# A nanobody against a DUF493 domain-containing protein from Cytophagales

Target sequence: MSDNFEAFKKKLDDQHDWPTDYLFKFIVPKSRETEVCDFLPKQKIKIKESKKGNYVSVSAMIEMNSSEEVMGIYEKAHKIEGLIAL

Starting nanobody, numbered sequentially rather than by an antibody scheme: QVQLVESGGGLVQAGDSLRLSCAASGRTVDLESMGWFRQAPGKERERVASIESLFDRKDYADSVKGRFTISRDNAKRTLYLQMNTLKPEDTAVYYCAALTADLREYWGQGTQVTVSS

The predicted pose of the binder on its target:
Amino acid sequence: MSDNFEAFKKKLDDQHDWPTDYLFKFIVPKSRETEVCDFLPKQKIKIKESKKGNYVSVSAMIEMNSSEEVMGIYEKAHKIEGLIAL
Amino acid sequence: QVQLVESGGGLVQAGDSLRLSCAASGRTVDLESMGWFRQAPGKERERVASIESLFDRKDYADSVKGRFTISRDNAKRTLYLQMNTLKPEDTAVYYCAALTADLREYWGQGTQVTVSS
Repeated sequence: MSDNFEAFKKKLDDQHDWPTDYLFKFIVPKSRETEVCDFLPKQKIKIKESKKGNYVSVSAMIEMNSSEEVMGIYEKAHKIEGLIAL
Repeated sequence: QVQLVESGGGLVQAGDSLRLSCAASGRTVDLESMGWFRQAPGKERERVASIESLFDRKDYADSVKGRFTISRDNAKRTLYLQMNTLKPEDTAVYYCAALTADLREYWGQGTQVTVSS
């Protein structure tokens, strides 16, 4: 986990000039999408349900000031059981 | 389309180990997550373990943490579940599942795991 995190953080810094808009996209089990609102601004969230209703896609485009800020969002996201970061 | 086929189930004694395999075929490049689910008679299907593509993050149900390990071999397009220290409560049909970014779900037909005391 941590090695992949640090490598990803370095890629973010190589690919972005901060601040910039960053697209977060998560898939969560149904009923867990409200937990994502705890760390993403609700007014910027777009939600899509799966055809069978088992999963929900949650996305938001947010201005980020640094790679550290982006990784902080992923750390919060990973506390949600069953969440998939895209 | 993606096809998933599980193997490796069987009858074992409490305390034993088993390794499940899930062979994926078809258009597997679009899969963002793979995982194992299980369903015991009379119970709802529950998530056991999963892997996501972005960080290769592994996530486990509390009931199996420390006993089960999920892994994959991308070259073989195969997902594994190593199940150690099996308990009678682990008895279930185990399903391999996969999910795409556009929320398309694929499921195997399942493999029976039976743990006797």

The structures and effects described here were computed, not measured, and real binding may differ.

## CDR3 and the target's strands

Upon K58A, A101V and L103G, our first step, the complex was predicted to form far less readily. The model could not place the binder reliably. Binder K58 had made no steady contact and A101 only grazed the target, but L103 had rested against target I27, K48, E49, S50 and S57. Glycine has no side chain to fill that space, making it the likeliest cause. The starting design remained our template, the best so far.

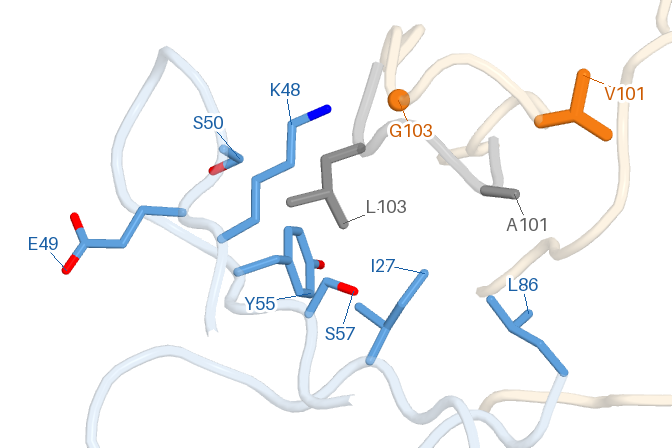
L103G and A101V laid onto the earlier pose near target I27, S50 and L86, with old side chains gray, new ones orange and target residues blue. Each close-up shows one of several predicted models, with close polar atoms joined by dashes; the text goes by what most predictions agree on, which may be fewer bonds.

With T100I and E105K, predicted binding weakened sharply, again without a dependable pose. Binder T100 had only brushed target I27, whereas E105 had lain against target K52, N54 and Y55 and hydrogen-bonded to N54. Reversing its charge beside a target lysine plausibly introduced repulsion.

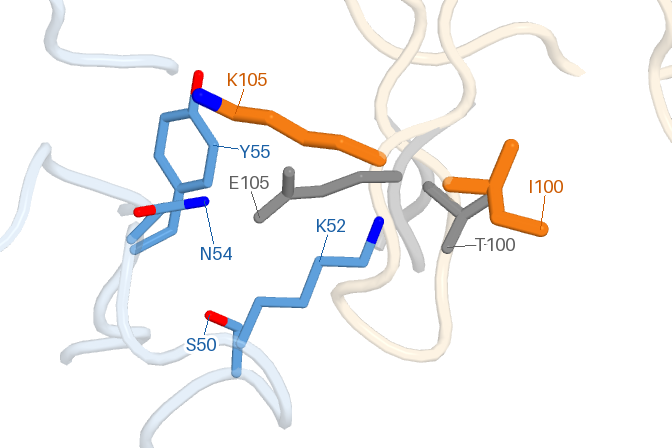
E105K and T100I laid onto the earlier pose, with target S50, K52, N54 and Y55.

## CDR2 and the target's helices and tail

For R57K with L99I, the model's call was far better. Binder R57 had hydrogen-bonded to the backbone of target H78 and L83; the lysine still leaned on H78 but bonded to the backbone of I80. Binder I99 kept target Y55 and let go of I27. Neighboring contacts were both gained and lost, so no single interaction explained the size of the gain. Both substitutions entered the template.

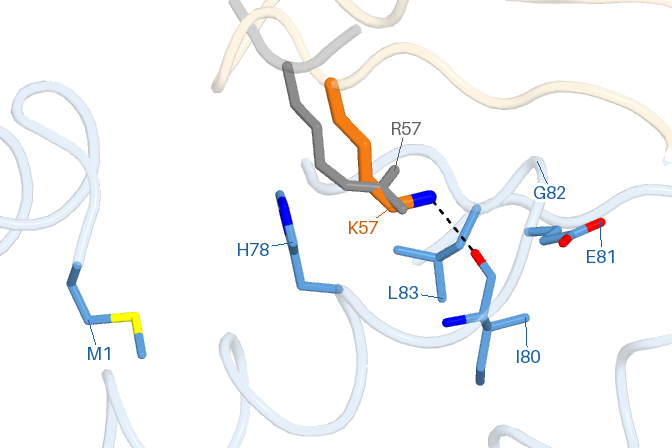
R57K beside target H78, I80 and L83.

Upon K57Q and D59H, the modelled complex formed much less readily, with no trustworthy pose. Binder K57 had bonded to the backbone of target I80, and D59 to that of G82. Glutamine and histidine can form hydrogen bonds too, but their different charge and shape may have suited this loop poorly.

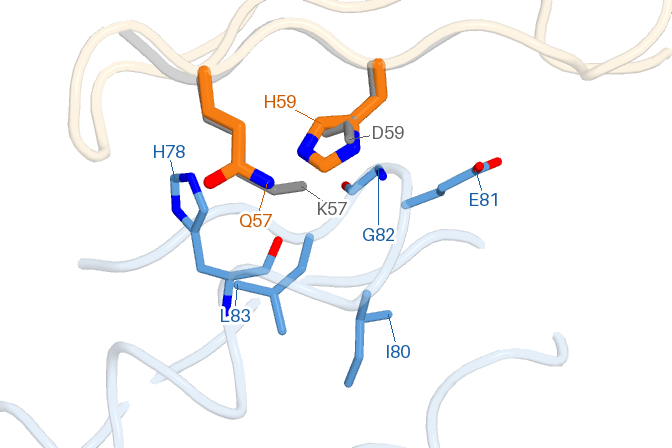
K57Q and D59H laid onto the earlier pose, with target H78, I80, E81 and G82.

With L54P, F55L and E105T, expected binding fell steeply and the binder's placement became uncertain. Binder L54 had covered target F8, A85 and L86, while F55 nestled among N4, F5, F8, Y74 and A85. Binder E105 had bonded to target S50 and N54. All three side chains became smaller and proline constrained the backbone, so any of them could have been responsible.

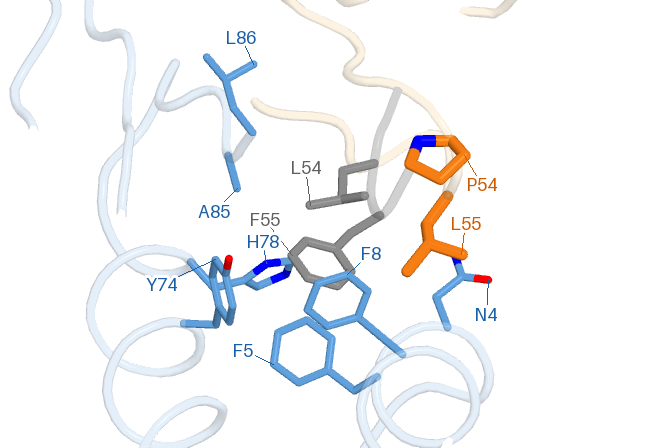
F55L and L54P laid onto the earlier pose, with target F5, F8, Y74 and A85.

The next step tried larger rings, L54Y and F55W, and the prediction was far worse. Binder Y54 found no steady partner, and W55 kept only target F8, losing the backbone hydrogen bond to N4 as well. The patch apparently could not accommodate both rings together.

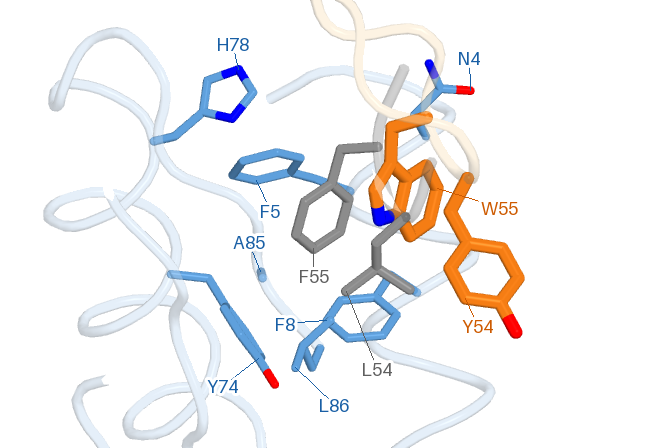
F55W and L54Y near target F5, F8, Y74 and L86.

Upon S33R, K57R and A101S, the complex was expected to form far less readily, and no reliable pose emerged. Binder A101 had touched target L86 and bonded through its backbone to K25. Arginine at binder 57 had been workable in the starting design, so suspicion fell more on the bulky, charged R33, which replaced a serine lying against target I84.

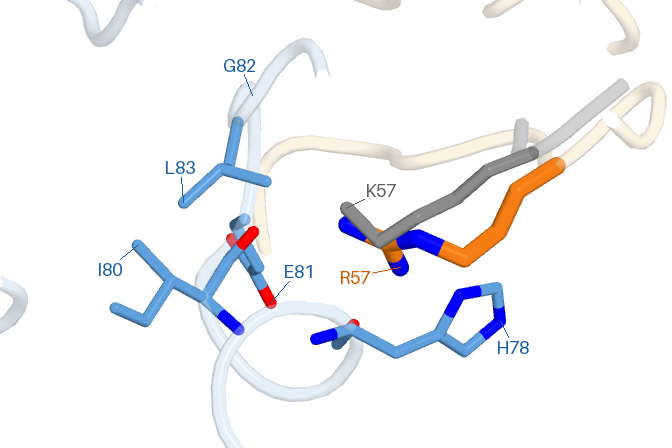
K57R laid onto the earlier pose, with target H78, I80 and L83.

With F55V and K57W, computed binding dropped heavily, and the model again failed to settle on a pose. Valine probably could not span the hydrophobic patch that binder F55 had covered, and tryptophan lacked the flexible, charged tip with which K57 had reached the backbone of target I80.

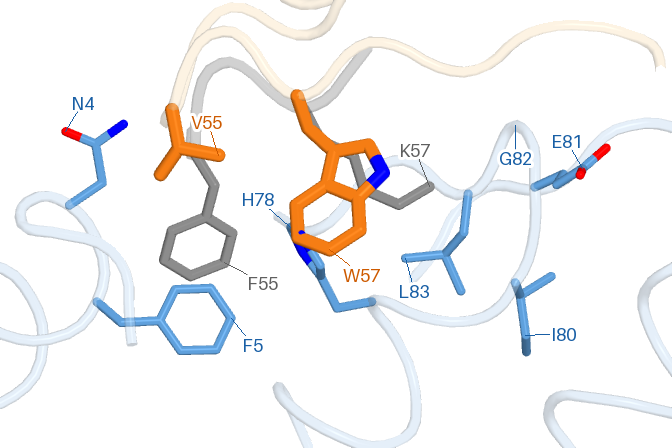
F55V and K57W laid onto the earlier pose, with target F5, H78 and I80.

E32K and L54K together drew a prediction of better. Binder 32 touched target L86 before and after. Binder K54 kept the leucine's partners, added target Y74 and hydrogen-bonded to the backbone of L86. Lysine's hydrocarbon stem can pack while its amine donates a hydrogen bond, and both substitutions may have suited the negative chain end at L86. The pair was carried forward.

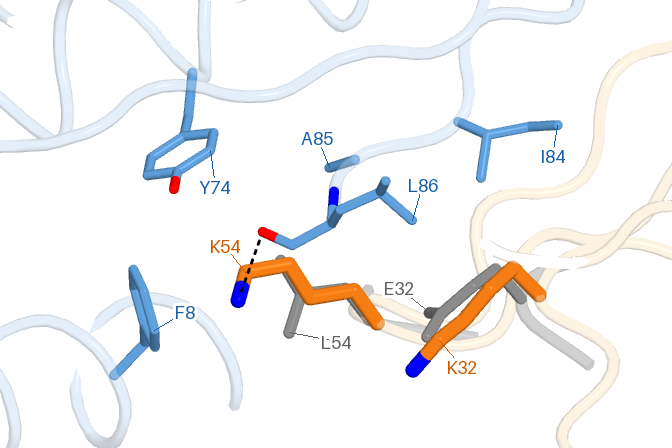
L54K and E32K beside target F8, Y74, A85 and L86.

## Around target G82, I84 and L86

Upon S33G, D59P and I99M, the predicted complex formed less readily. Binder G33 hardly reached target I84, though M99 picked it up. Binder P59 kept target E81 but lost the hydrogen bond to G82, and K57 lost its bonds to the backbone of H78 and I80. Proline may have disrupted this whole polar network.

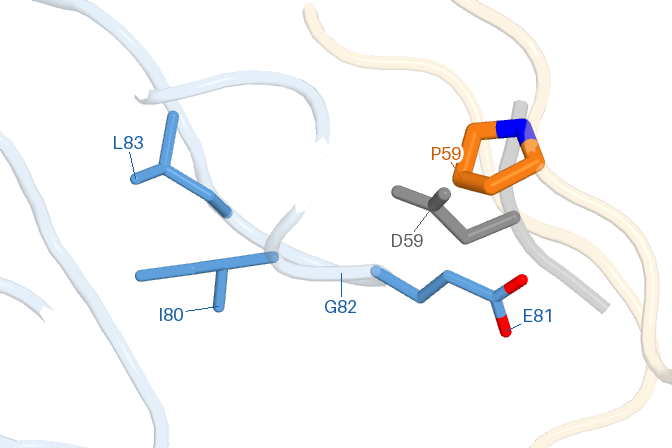
D59P beside target I80, E81, G82 and L83.

With K32E and A101P, modelled binding weakened. Binder 32 still touched target L86, but P101 only skimmed the residue that alanine had rested on. Either the restored negative charge or the rigid proline could have been the cause.

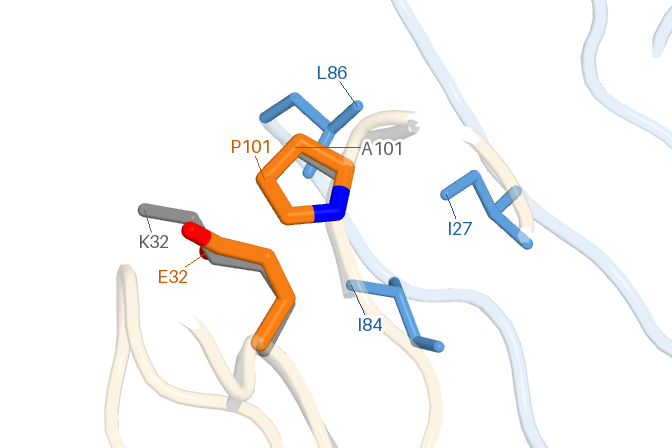
K32E and A101P near target I27, I84 and L86.

For S33Y, D59H and L103N, the computed verdict was far worse. The binder shifted: Y33 stayed on target I84, but H59 lost the bond to G82, and the salt bridge from binder R47 to target E81 disappeared. Binder N103 left the leucine's site and merely grazed target K25, suggesting that a short polar side chain could not anchor there. New contacts with target Y55 did not compensate.

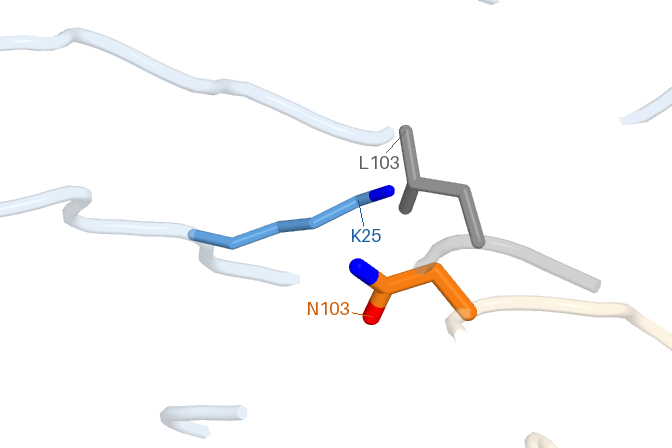
L103N with target K25, the old binder laid onto the new pose.

Upon S33G, K58I and R104Y, the complex was predicted to form more readily, and all three joined the template. The contacts did not explain why: binder 58 and 104 had no steady partners before or after, and G33 largely withdrew from target I84. Since S33G had also appeared in a losing step, its own contribution stayed unclear.

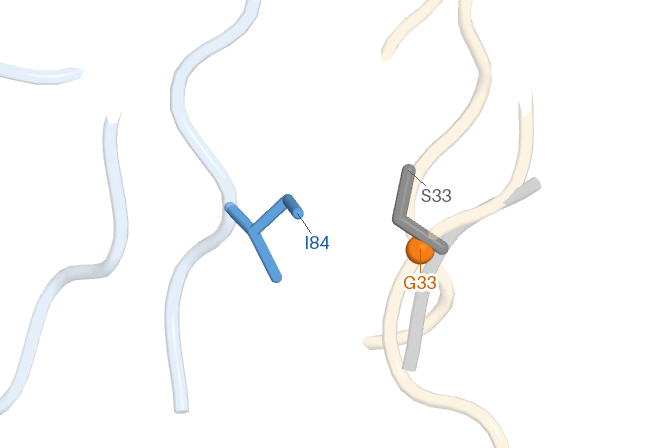
S33G beside target I84.

## The hydrophobic contacts of CDR2 and CDR3

With K54Y and L103V, predicted binding declined. Binder Y54 did pack this time, on target F8, A85 and L86, but lacked the lysine's Y74 contact and its bond to L86. The shorter binder V103 kept target I27 and S50 and gained Y55, while losing K48 and S57. Either loss might have mattered.

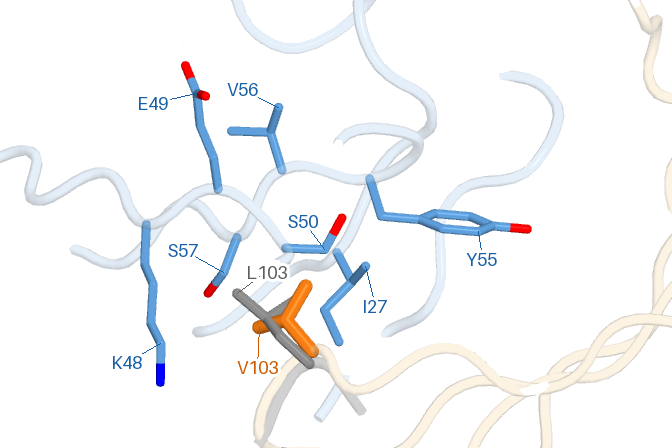
L103V among target I27, K48, S50, Y55 and S57.

E52Q with F55W was judged worse by the model. Binder Q52 kept target I84 and the bond to A85, and added one to the backbone of L83. Binder W55 still met target F5, F8 and Y74, but lost A85 and its backbone bond to N4. The larger ring perhaps fitted less well, although removing the charge at 52 could also have contributed.

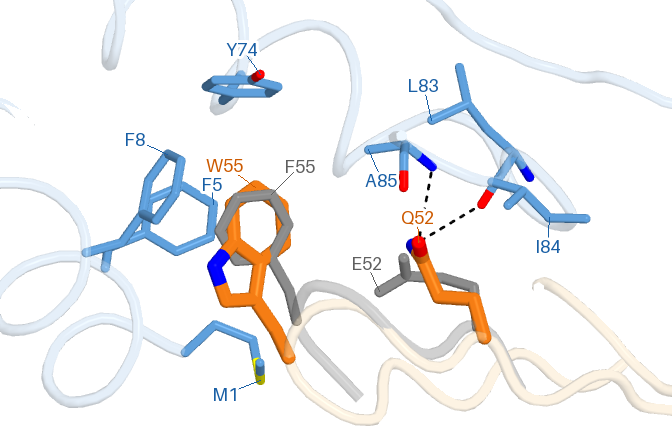
F55W and E52Q near target F5, F8, Y74, L83 and A85.

Upon E52I and F55V, the modelled complex formed far less readily, and the binder took a different pose. Binder I52 lay against target Y74, A85 and L86, with no side-chain group to keep the glutamate's hydrogen bond to A85. Binder V55 reached only target F8, again suggesting that valine was too small.

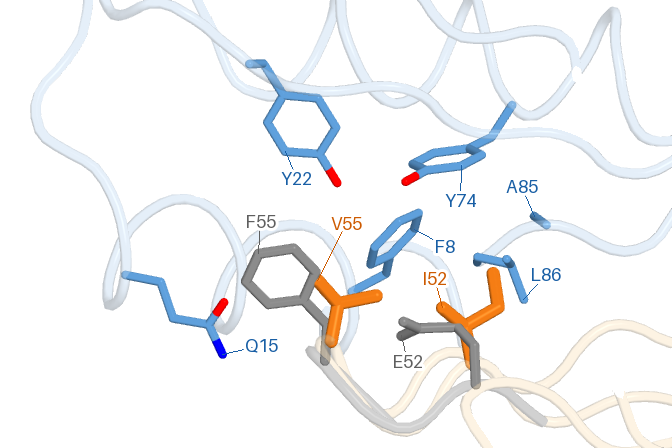
F55V and E52I with target F8, Y74, A85 and L86, the old binder laid onto the new pose.

## What this target wants from a binder

The best design carried E32K, S33G, L54K, R57K, K58I, L99I and R104Y. It was predicted to bind far better than the start, with a confidently modelled interface.

Final sequence: QVQLVESGGGLVQAGDSLRLSCAASGRTVDLKGMGWFRQAPGKERERVASIESKFDKIDYADSVKGRFTISRDNAKRTLYLQMNTLKPEDTAVYYCAAITADLYEYWGQGTQVTVSS

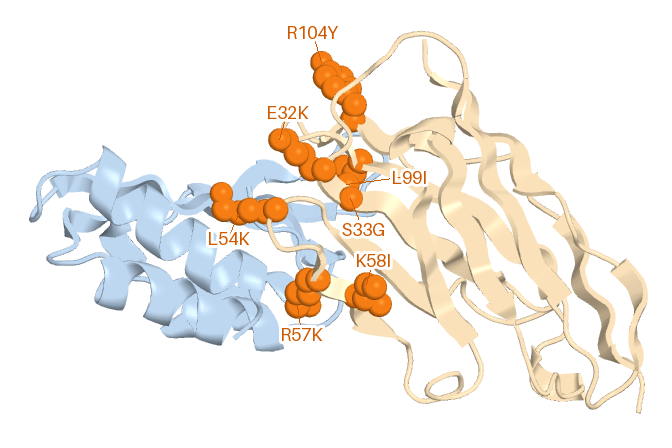
The final complex, with the target pale blue, the binder pale orange and side chains that differ from the start as orange spheres.

Every step combined substitutions, so preferences at single positions remained inferences. In CDR2, the predictions favored phenylalanine at binder 55, against target F5, F8, Y74 and A85. They favored lysines at binder 54 and 57, which both packed and bonded to the target's backbone, at L86 and at H78 and I80 respectively. Binder E52 and D59 added backbone bonds to target A85 and G82, while framework R47 and K65 formed salt bridges with target E81.

In CDR3, the predictions favored leucine at binder 103, against target I27, K48, S50 and S57, and glutamate at 105, bonding to target S50 and N54. Binder I99 rested on target Y55, and binder K32 and A101 on target L86.

The predictions argued against resizing binder 55, shortening 103, replacing the acids at 52, 59 or 105, putting bulk at 33, and introducing proline at 54, 59 or 101. Overall, they favored closely fitted hydrophobic anchors, flanked by polar side chains able to reach the target's exposed backbone.